A tyrosine on one helix of the target, a DUF4160 domain-containing protein from Vibrionaceae, lies in the middle of the site considered here. Beside the helix runs a β-strand with backbone groups free to pair with a partner. The binder is a nanobody that reaches both features with its CDR2 and CDR3 loops.

The target sequence is: MISTFRDYELQDKNHFHAHIEVNPTGLLDVDIIENKEHHQTELCNVSFEKLAGKTRLKGKEAQNQWQLDLDDKDAIELYLLISKANEEYETLMRDL

The starting nanobody is: EVQLVESGGGVVQPGGSLRLSCAASGFTIDSGAMYWYRQAAGIERELIASIWSEEVIRYVDSVKGRFTISRDNSENTMYLQMNSLRAEDTGLYYCARSDRYFINFPKAAASDFDYWGQGTLVTVSS

In silico complex, binder last:
């Protein structure tokens, strides 16, 4: 199982960059390069919300909620990567 | 103001086809994620298909390869093409809308949706 990495320019006022790891162990890791912010969320606890001209990626943890705004094309790519990884992870766990 | 109206249900033989329509008013059909649910008698509604964009379409396993979701933005209408219908496809079919699109398909709860249609009945009888 191999992690997939993507770098995206965020679509908020700062235009920071996110380095995102889609981890085959069922985790999403998000690093905001410019401010060193880090989040780790289970893939199944991620959701996407369509806004005017952009898409909001949301993650929920037990004590923390975070969000990033992505270009619509980037959000579609990331959704497909996360969805595929989550399905593969769930399938592996059931087959054990 | 915001309405979803399903149509196209009916009685069909096993192996037959139907196309359902979900006409939207009060919002643009491509402004959020659109969903199809069905409900058999005595059973909870089940999510069967979703469309967020032309590139993001999902189906539950029981309808994959038989059902096709689509939308026509010029008519502000979503469709569900149902082929190779089976008796277990009998039920009331609803369309729904949400601003959110979920990784954990199909576990979205009914409370996660902003608007629902009234439903259109599909009966597949042998």
């Amino acid at each position: 199982m191999i992690s997939t990495f993507r770098d995206y320019e965020l679509q908020d006022k700062n235009h920071f960059h996110a380095h995102i790891e889609v981890n085959p162990t069922g985790l999403l890791d998000v690093d905001i390069i410019e401010n060193k912010e880090h989040h780790q969320t289970e893939l199944c606890n991620v959701s996407f919300e369509k806004l005017a001209g952009k898409t909001r990626l949301k993650g929920k943890e037990a004590q923390n909620q975070w969000q990033l705004d992505l270009d619509d094309k980037d959000a579609i790519e990331l959704y497909l990567l996360i969805s595929k990884a989550n399905e593969e992870y769930e399938t592996l766990m059931r087959d054990l | 103001e915001v309405q979803l109206v399903e149509s196209g249900g009916g009685v069909v033989q096993p192996g037959g086809s139907l196309r359902l329509s979900c006409a939207a008013s009060g919002f643009t059909i491509d402004s959020g994620a659109m969903y199809w649910y069905r409900q058999a008698a005595g059973i909870e509604r089940e999510l069967i298909a979703s469309i967020w964009s032309e590139e993001v379409i999902r189906y539950v396993d029981s309808v994959k390869g038989r059902f096709t979701i689509s939308r026509d933005n010029s008519e502000n209408t979503m469709y569900l093409q149902m082929n190779s219908l089976r008796a277990e496809d009998t039920g009331l079919y609803y369309c729904a809308r949400s601003d959110r699109y979920f990784i954990n398909f199909p576990k979205a709860a009914a409370s996660d949706f902003d608007y629902w249609g009234q439903g259109t009945l599909v009966t597949v009888s042998s």

Every structure and every effect on binding described here comes from computation, and none has been measured. Residues are numbered sequentially along each chain, without an antibody numbering scheme.

In the starting model, the target's tyrosine, Tyr79, is surrounded by the binder's Trp52, Val56 and Arg58 from CDR2 and Tyr101, Phe102 and Ile103 from CDR3. CDR3 also lies along the strand, where the backbones of binder Asp99 and Tyr101 hydrogen bond to those of target Lys50 and Phe48. Each mutant is made from, and compared with, the best design so far, called the parent.

The mutation V56F, in CDR2, reduces predicted binding. Val56 rests against Ile76 and Tyr79 on the target helix, whereas the phenylalanine mutant cannot be placed reliably. A plausible reading is that the ring is too bulky for a space that suits a short, branched side chain. Valine stays.

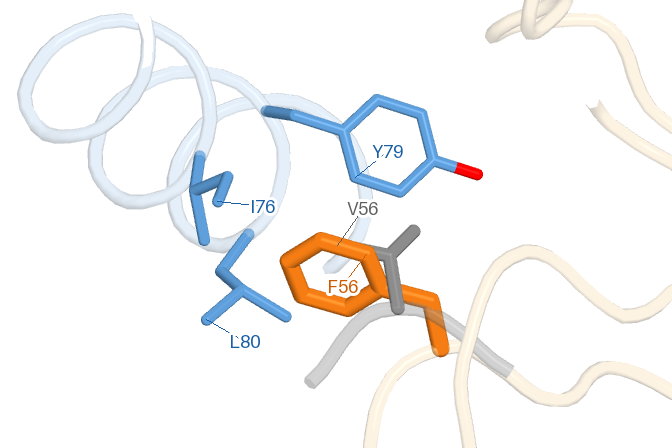
V56F beside target Ile76, Tyr79 and Leu80, with the old side chain in gray, the new one in orange and target residues in blue. Each close-up shows one of several predicted models, with close polar atoms joined by dashes; a bond that most other predictions lack is treated as absent in the text.

With Y101I, in CDR3, predicted binding is improved. Isoleucine keeps the tyrosine's backbone hydrogen bond to target Phe48 and its contact with Tyr79, and it also packs against Phe48. A compact aliphatic group seems to fit these aromatic residues better than another ring does, even though binder Arg100 loses its packing against target Glu49. This mutant becomes the parent.

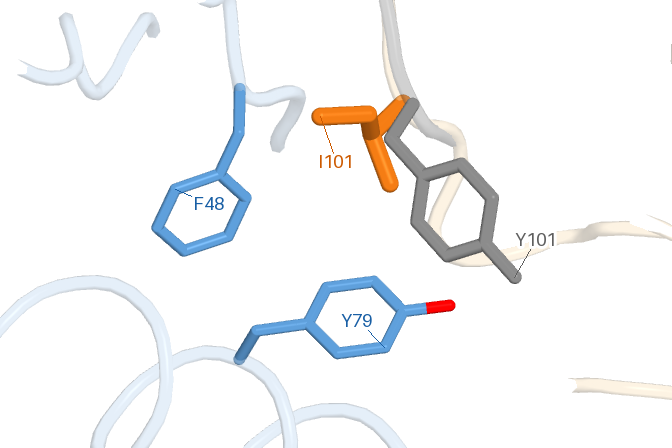
Y101I with target Phe48 and Tyr79.

The CDR2 mutant R58K is predicted to bind worse. Arg58 lies against target Tyr79, hydrogen bonds to it and forms a salt bridge with Glu87. Lysine preserves the salt bridge and finds a hydrogen bond to target Ser83, while binder Val56 gains contact with target Leu80. In this parent, those gains apparently do not repay what arginine's flat guanidinium group offers the tyrosine.

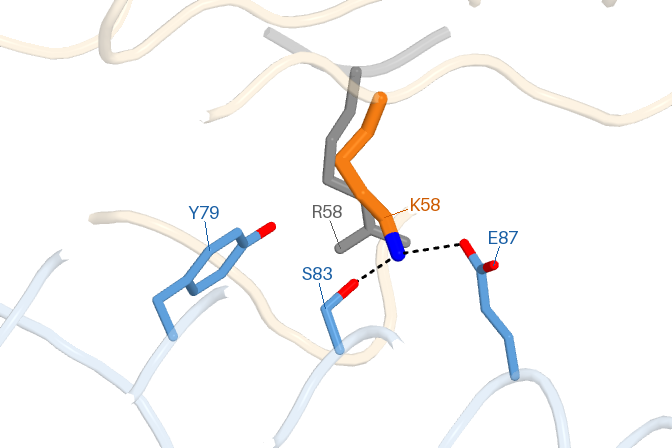
R58K with target Tyr79, Ser83 and Glu87.

D30A, in CDR1, is expected to give a weaker binder. Asp30 only grazes target Lys50 in the parent, and alanine makes no lasting contact. The loss of a loose attraction between carboxylate and lysine may be responsible, but so marginal a contact is thin evidence.

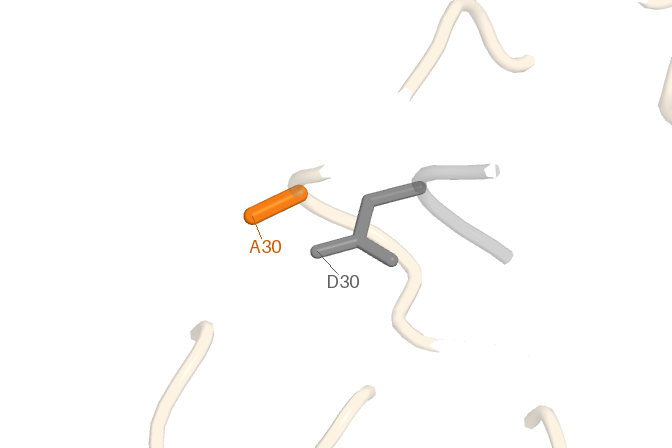
D30A, with no target residue near enough to be drawn.

For I103Q, in CDR3, predicted binding is greatly reduced. Ile103 sits between strand and helix, touching target Val46 on one side and Tyr79, Ile82 and Asn86 on the other. The mutant yields no dependable model of the complex. Glutamine probably fares badly because its amide would have to shed water to enter a largely nonpolar groove.

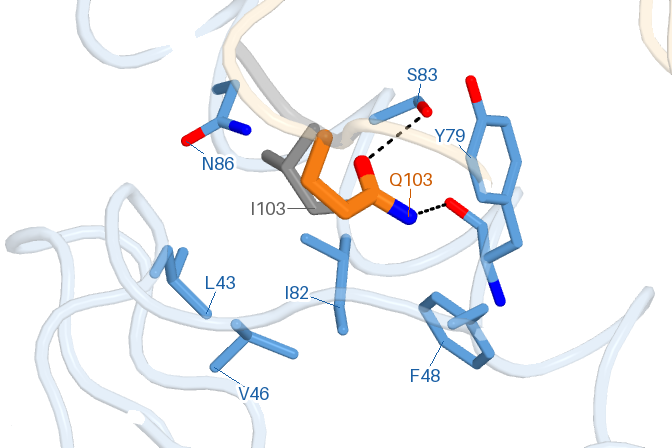
I103Q among target residues including Val46, Tyr79, Ile82 and Asn86.

The double mutant W52F+F102G is predicted to bind worse. In the parent, Trp52 spreads across target Phe48, Thr55, Ala75, Ile76 and Tyr79, and the backbone of binder Phe102 hydrogen bonds to that tyrosine. The new contacts are uncertain. A smaller ring could cover less surface and a glycine could loosen CDR3, but this mutant cannot separate the two effects.

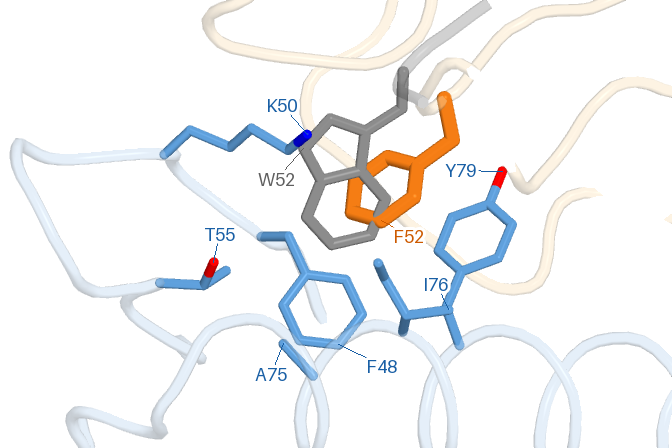
W52F with nearby target residues, including Phe48, Thr55, Ile76 and Tyr79.

V56Y+R58N, which alters two CDR2 positions, is expected to be a much weaker binder. It replaces both the valine that meets target Ile76 and Tyr79 and the arginine that links Tyr79 with Glu87, and neither new residue can be located with confidence. Tyrosine may crowd the helix, and asparagine is short and uncharged, but the share of each in the loss is unknown.

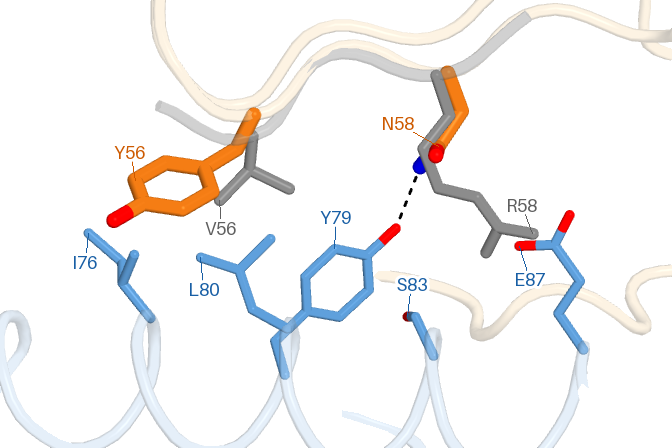
V56Y+R58N with target Ile76, Tyr79, Leu80, Ser83 and Glu87.

In R58K+N104H, predicted binding is sharply reduced. The mutations affect the arginine's contacts with target Tyr79 and Glu87 and the packing of CDR3 residue Asn104 against target Cys44, and the resulting geometry is unresolved. Because R58K alone costs less in the same parent, the histidine probably adds a penalty of its own.

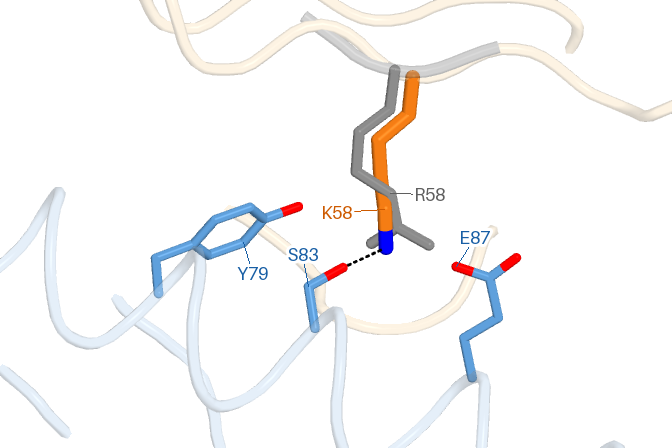
The R58K mutation of R58K+N104H, with target Tyr79, Ser83 and Glu87.

W52F on its own reduces predicted binding. The model gives no trustworthy position for the phenylalanine, but a single ring presumably cannot reach from target Phe48 and Thr55 across to Ala75, Ile76 and Tyr79 as the indole does. This mutation is thus enough to cause a loss without F102G, whose separate effect remains unknown.

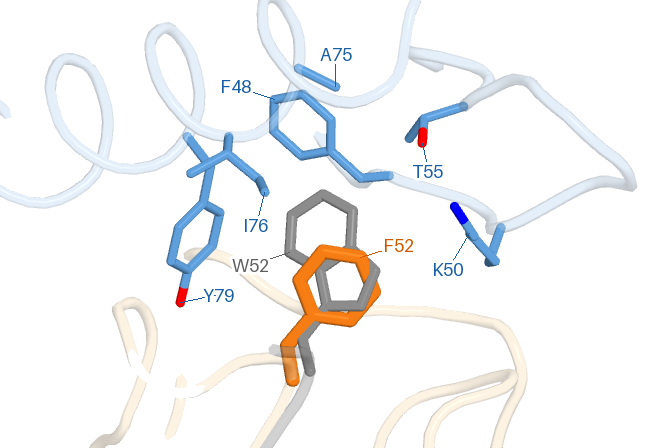
W52F with target Phe48, Lys50, Thr55, Ala75, Ile76 and Tyr79.

The R58Y mutant is predicted to bind far worse. Its arrangement on the target is uncertain, so the explanation rests on chemistry. Tyrosine cannot reproduce the arginine's salt bridge to target Glu87, and its rigid ring may be harder to accommodate beside Tyr79 than a flexible chain. The parent still carries only Y101I.

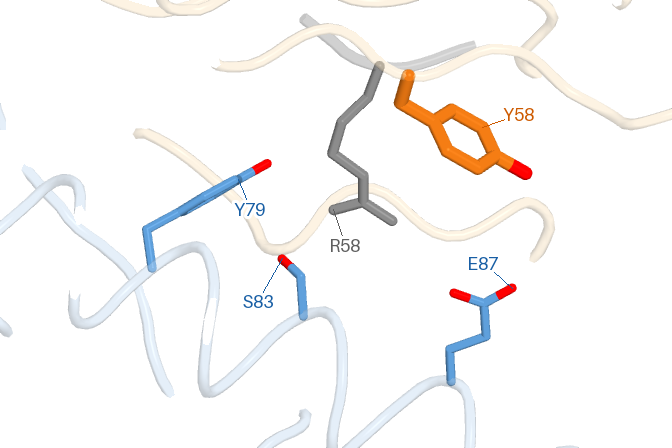
R58Y with target Tyr79, Ser83 and Glu87.

V56L+I103L is expected to be a weaker binder. Both mutations preserve hydrophobic character, yet the parent's packing, with Val56 on the target helix and Ile103 in the groove, gives way to a poorly defined complex. Leucine branches one carbon farther from the backbone than valine or isoleucine does, which suggests that shape matters at one or both positions.

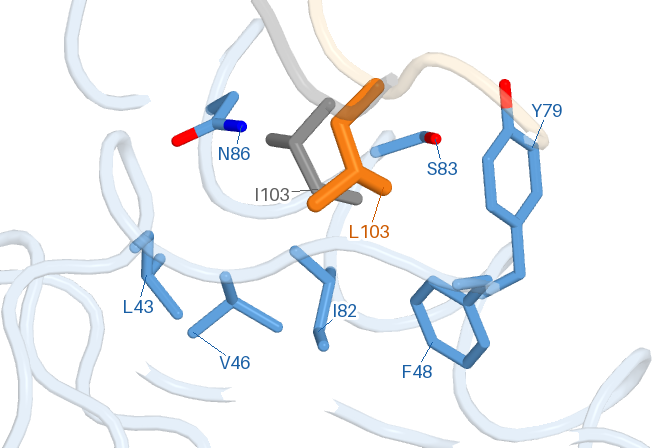
The I103L mutation of V56L+I103L, with target residues including Val46, Phe48, Tyr79 and Ile82.

With P106D+A110E, both in CDR3, predicted binding is improved. Neither position holds a steady contact with the target before or after, so direct contacts do not explain the result. Elsewhere, binder Ile103 gains packing against target Ser83, and binder Arg100 regains target Glu49 while approaching the like charge of target Lys58. Binder Val56 loses touch with target Ile76, and the backbone of binder Phe102 gives up its hydrogen bond to target Tyr79. A change in loop conformation or overall charge may underlie the gain, and neither mutation can be credited alone. Both pass into the new parent.

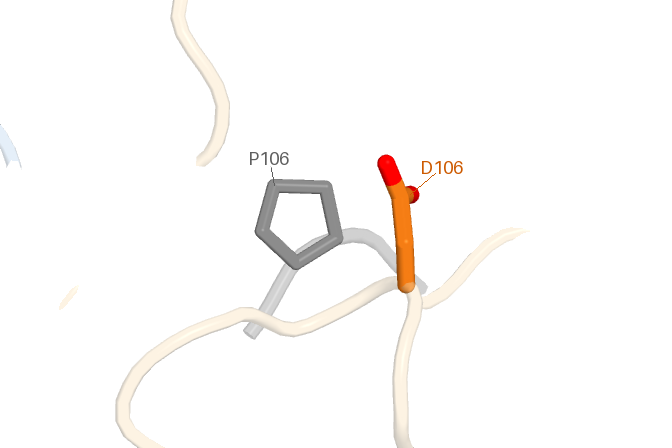
P106D, with the old binder laid onto the new pose and no target residue near enough to be drawn.

I103W greatly reduces predicted binding. Tryptophan keeps the isoleucine's contacts with target Tyr79, Ile82 and Asn86, reaches Leu43, Cys44 and Phe48, and hydrogen bonds to the backbone of Val46. However, it no longer packs against Val46 or Ser83. Although some neighbors gain contacts, hydrogen bonds are lost from binder Arg58 to target Tyr79 and from binder Arg100 to target Ser47. The large ring appears to disturb the surrounding interface, a reminder that touching more residues need not mean fitting better.

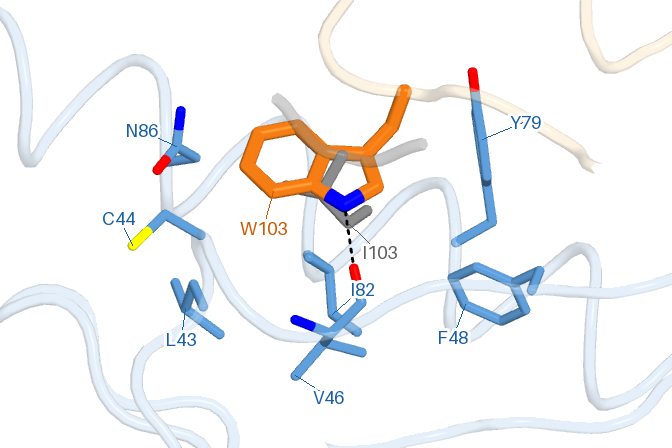
I103W with target Leu43, Cys44, Val46, Phe48, Tyr79, Ile82 and Asn86.

R58M leaves predicted binding essentially unchanged. In the present parent, the steady contacts of Arg58 amount to a hydrogen bond with target Tyr79, without the earlier salt bridge. Methionine merely brushes that tyrosine, while binder Val56 recovers its contact with target Ile76. The arginine seems to contribute less in this background, but with no gain from the exchange, the parent is retained.

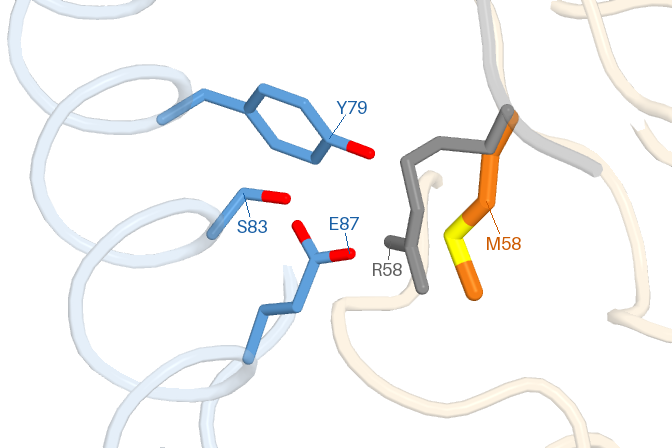
R58M with target Tyr79, Ser83 and Glu87.

The N104M mutant is predicted to bind worse. Methionine lies against Cys44, in a target loop, just as asparagine does. Nearby, the backbone of binder Phe102 regains its hydrogen bond to target Tyr79, while binder Ile103 loses contact with target Ser83. The longer side chain may shift CDR3, though these opposing changes give no clear explanation.

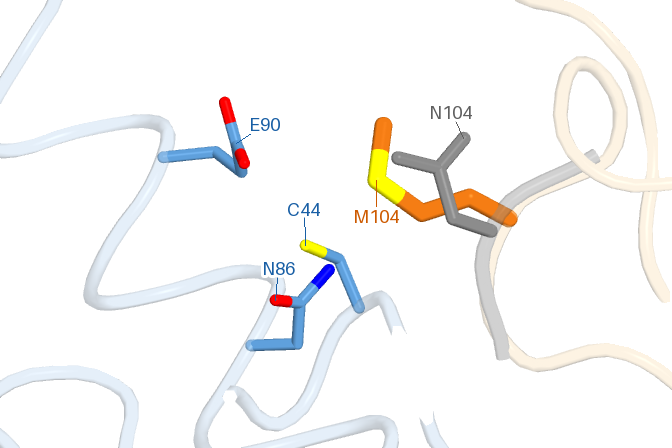
N104M with target Cys44, Asn86 and Glu90.

For I103P, predicted binding is reduced. Proline still touches target Tyr79 and Ile82 and adds Phe48, but it lacks the isoleucine's contacts with Val46, Ser83 and Asn86. CDR2 gains contacts on the helix, while binder Lys107 loses a hydrogen bond to target Asn45. The small nonpolar ring probably fills only part of the groove and may also constrain the loop.

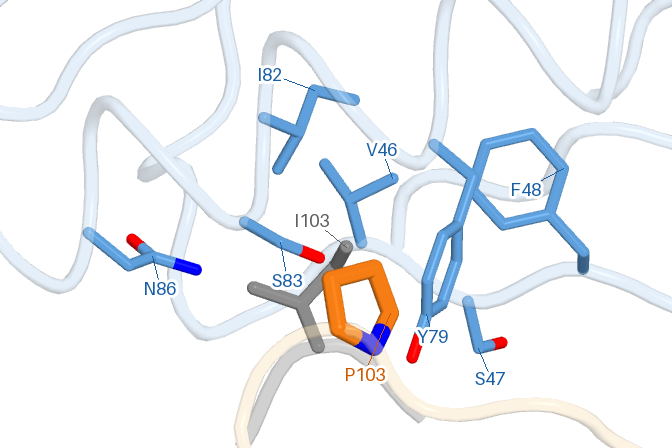
I103P among target residues including Val46, Phe48, Tyr79, Ile82 and Asn86.

W52V is expected to produce a weaker binder. Trp52 in this parent covers target Thr55, Ala75, Ile76 and Tyr79, whereas valine makes no persistent contact. New packing between binder Ile101 and target Lys50 evidently does not compensate. Together with W52F, this suggests that the position needs reach and breadth as well as hydrophobicity.

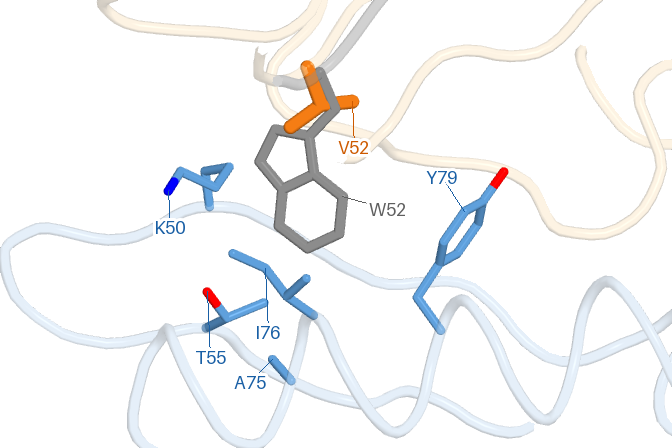
W52V with target Lys50, Thr55, Ala75, Ile76 and Tyr79.

When R58K is made in the parent carrying P106D+A110E, predicted binding is improved. The arginine's hydrogen bond to target Tyr79 is replaced by a glancing contact, and binder Trp52 loses its packing against target Ile76, so the local contacts do not account for the gain. The same mutation is unfavorable in the earlier parent, where arginine is more fully engaged and perhaps has more to lose. Here the lysine is kept.

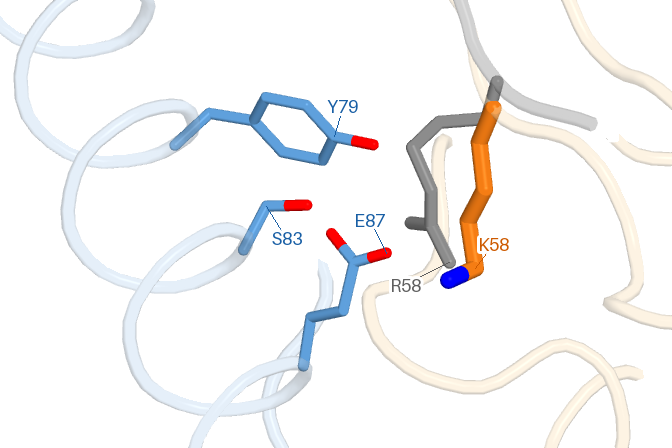
R58K in the later parent, with target Tyr79, Ser83 and Glu87.

This mutant, Y101I+P106D+A110E+R58K, is the best design of the series and is predicted to bind far better than the starting nanobody.

Its sequence is: EVQLVESGGGVVQPGGSLRLSCAASGFTIDSGAMYWYRQAAGIERELIASIWSEEVIKYVDSVKGRFTISRDNSENTMYLQMNSLRAEDTGLYYCARSDRIFINFDKAAESDFDYWGQGTLVTVSS

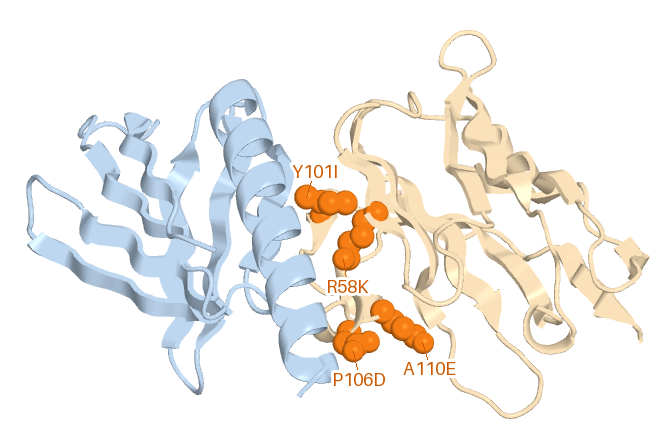
The whole final complex, with the target in pale blue, the binder in pale orange and the side chains that differ from the start as orange spheres.

The final interface is modelled with confidence, and it shows what the predictions favor against this target: a loop that pairs with the exposed strand while nonpolar side chains gather around Tyr79. The backbones of binder Asp99, Ile101 and Ile103 hydrogen bond to those of target Lys50, Phe48 and Val46, respectively. Around this core, binder Arg100 and Lys107 hydrogen bond to target Ser47 and Asn45, and the nanobody's framework residues Asp61 and Lys64 form salt bridges with target Arg94 and Glu87.

Among the binder's side chains, the predictions favor a branched aliphatic isoleucine at both 101 and 103, a broad tryptophan at 52 and a small valine at 56. At the margins they prefer Asp30 and Asn104 to the replacements tried, and they favor the acidic pair at 106 and 110. Position 58 does best with a long, flexible side chain, the choice between arginine and lysine depending on the rest of the design. The changes to avoid, on the same computed evidence, are a smaller residue at 52, an aromatic ring at 56 or 58, and especially a polar or oversized side chain at 103, in the groove between strand and helix.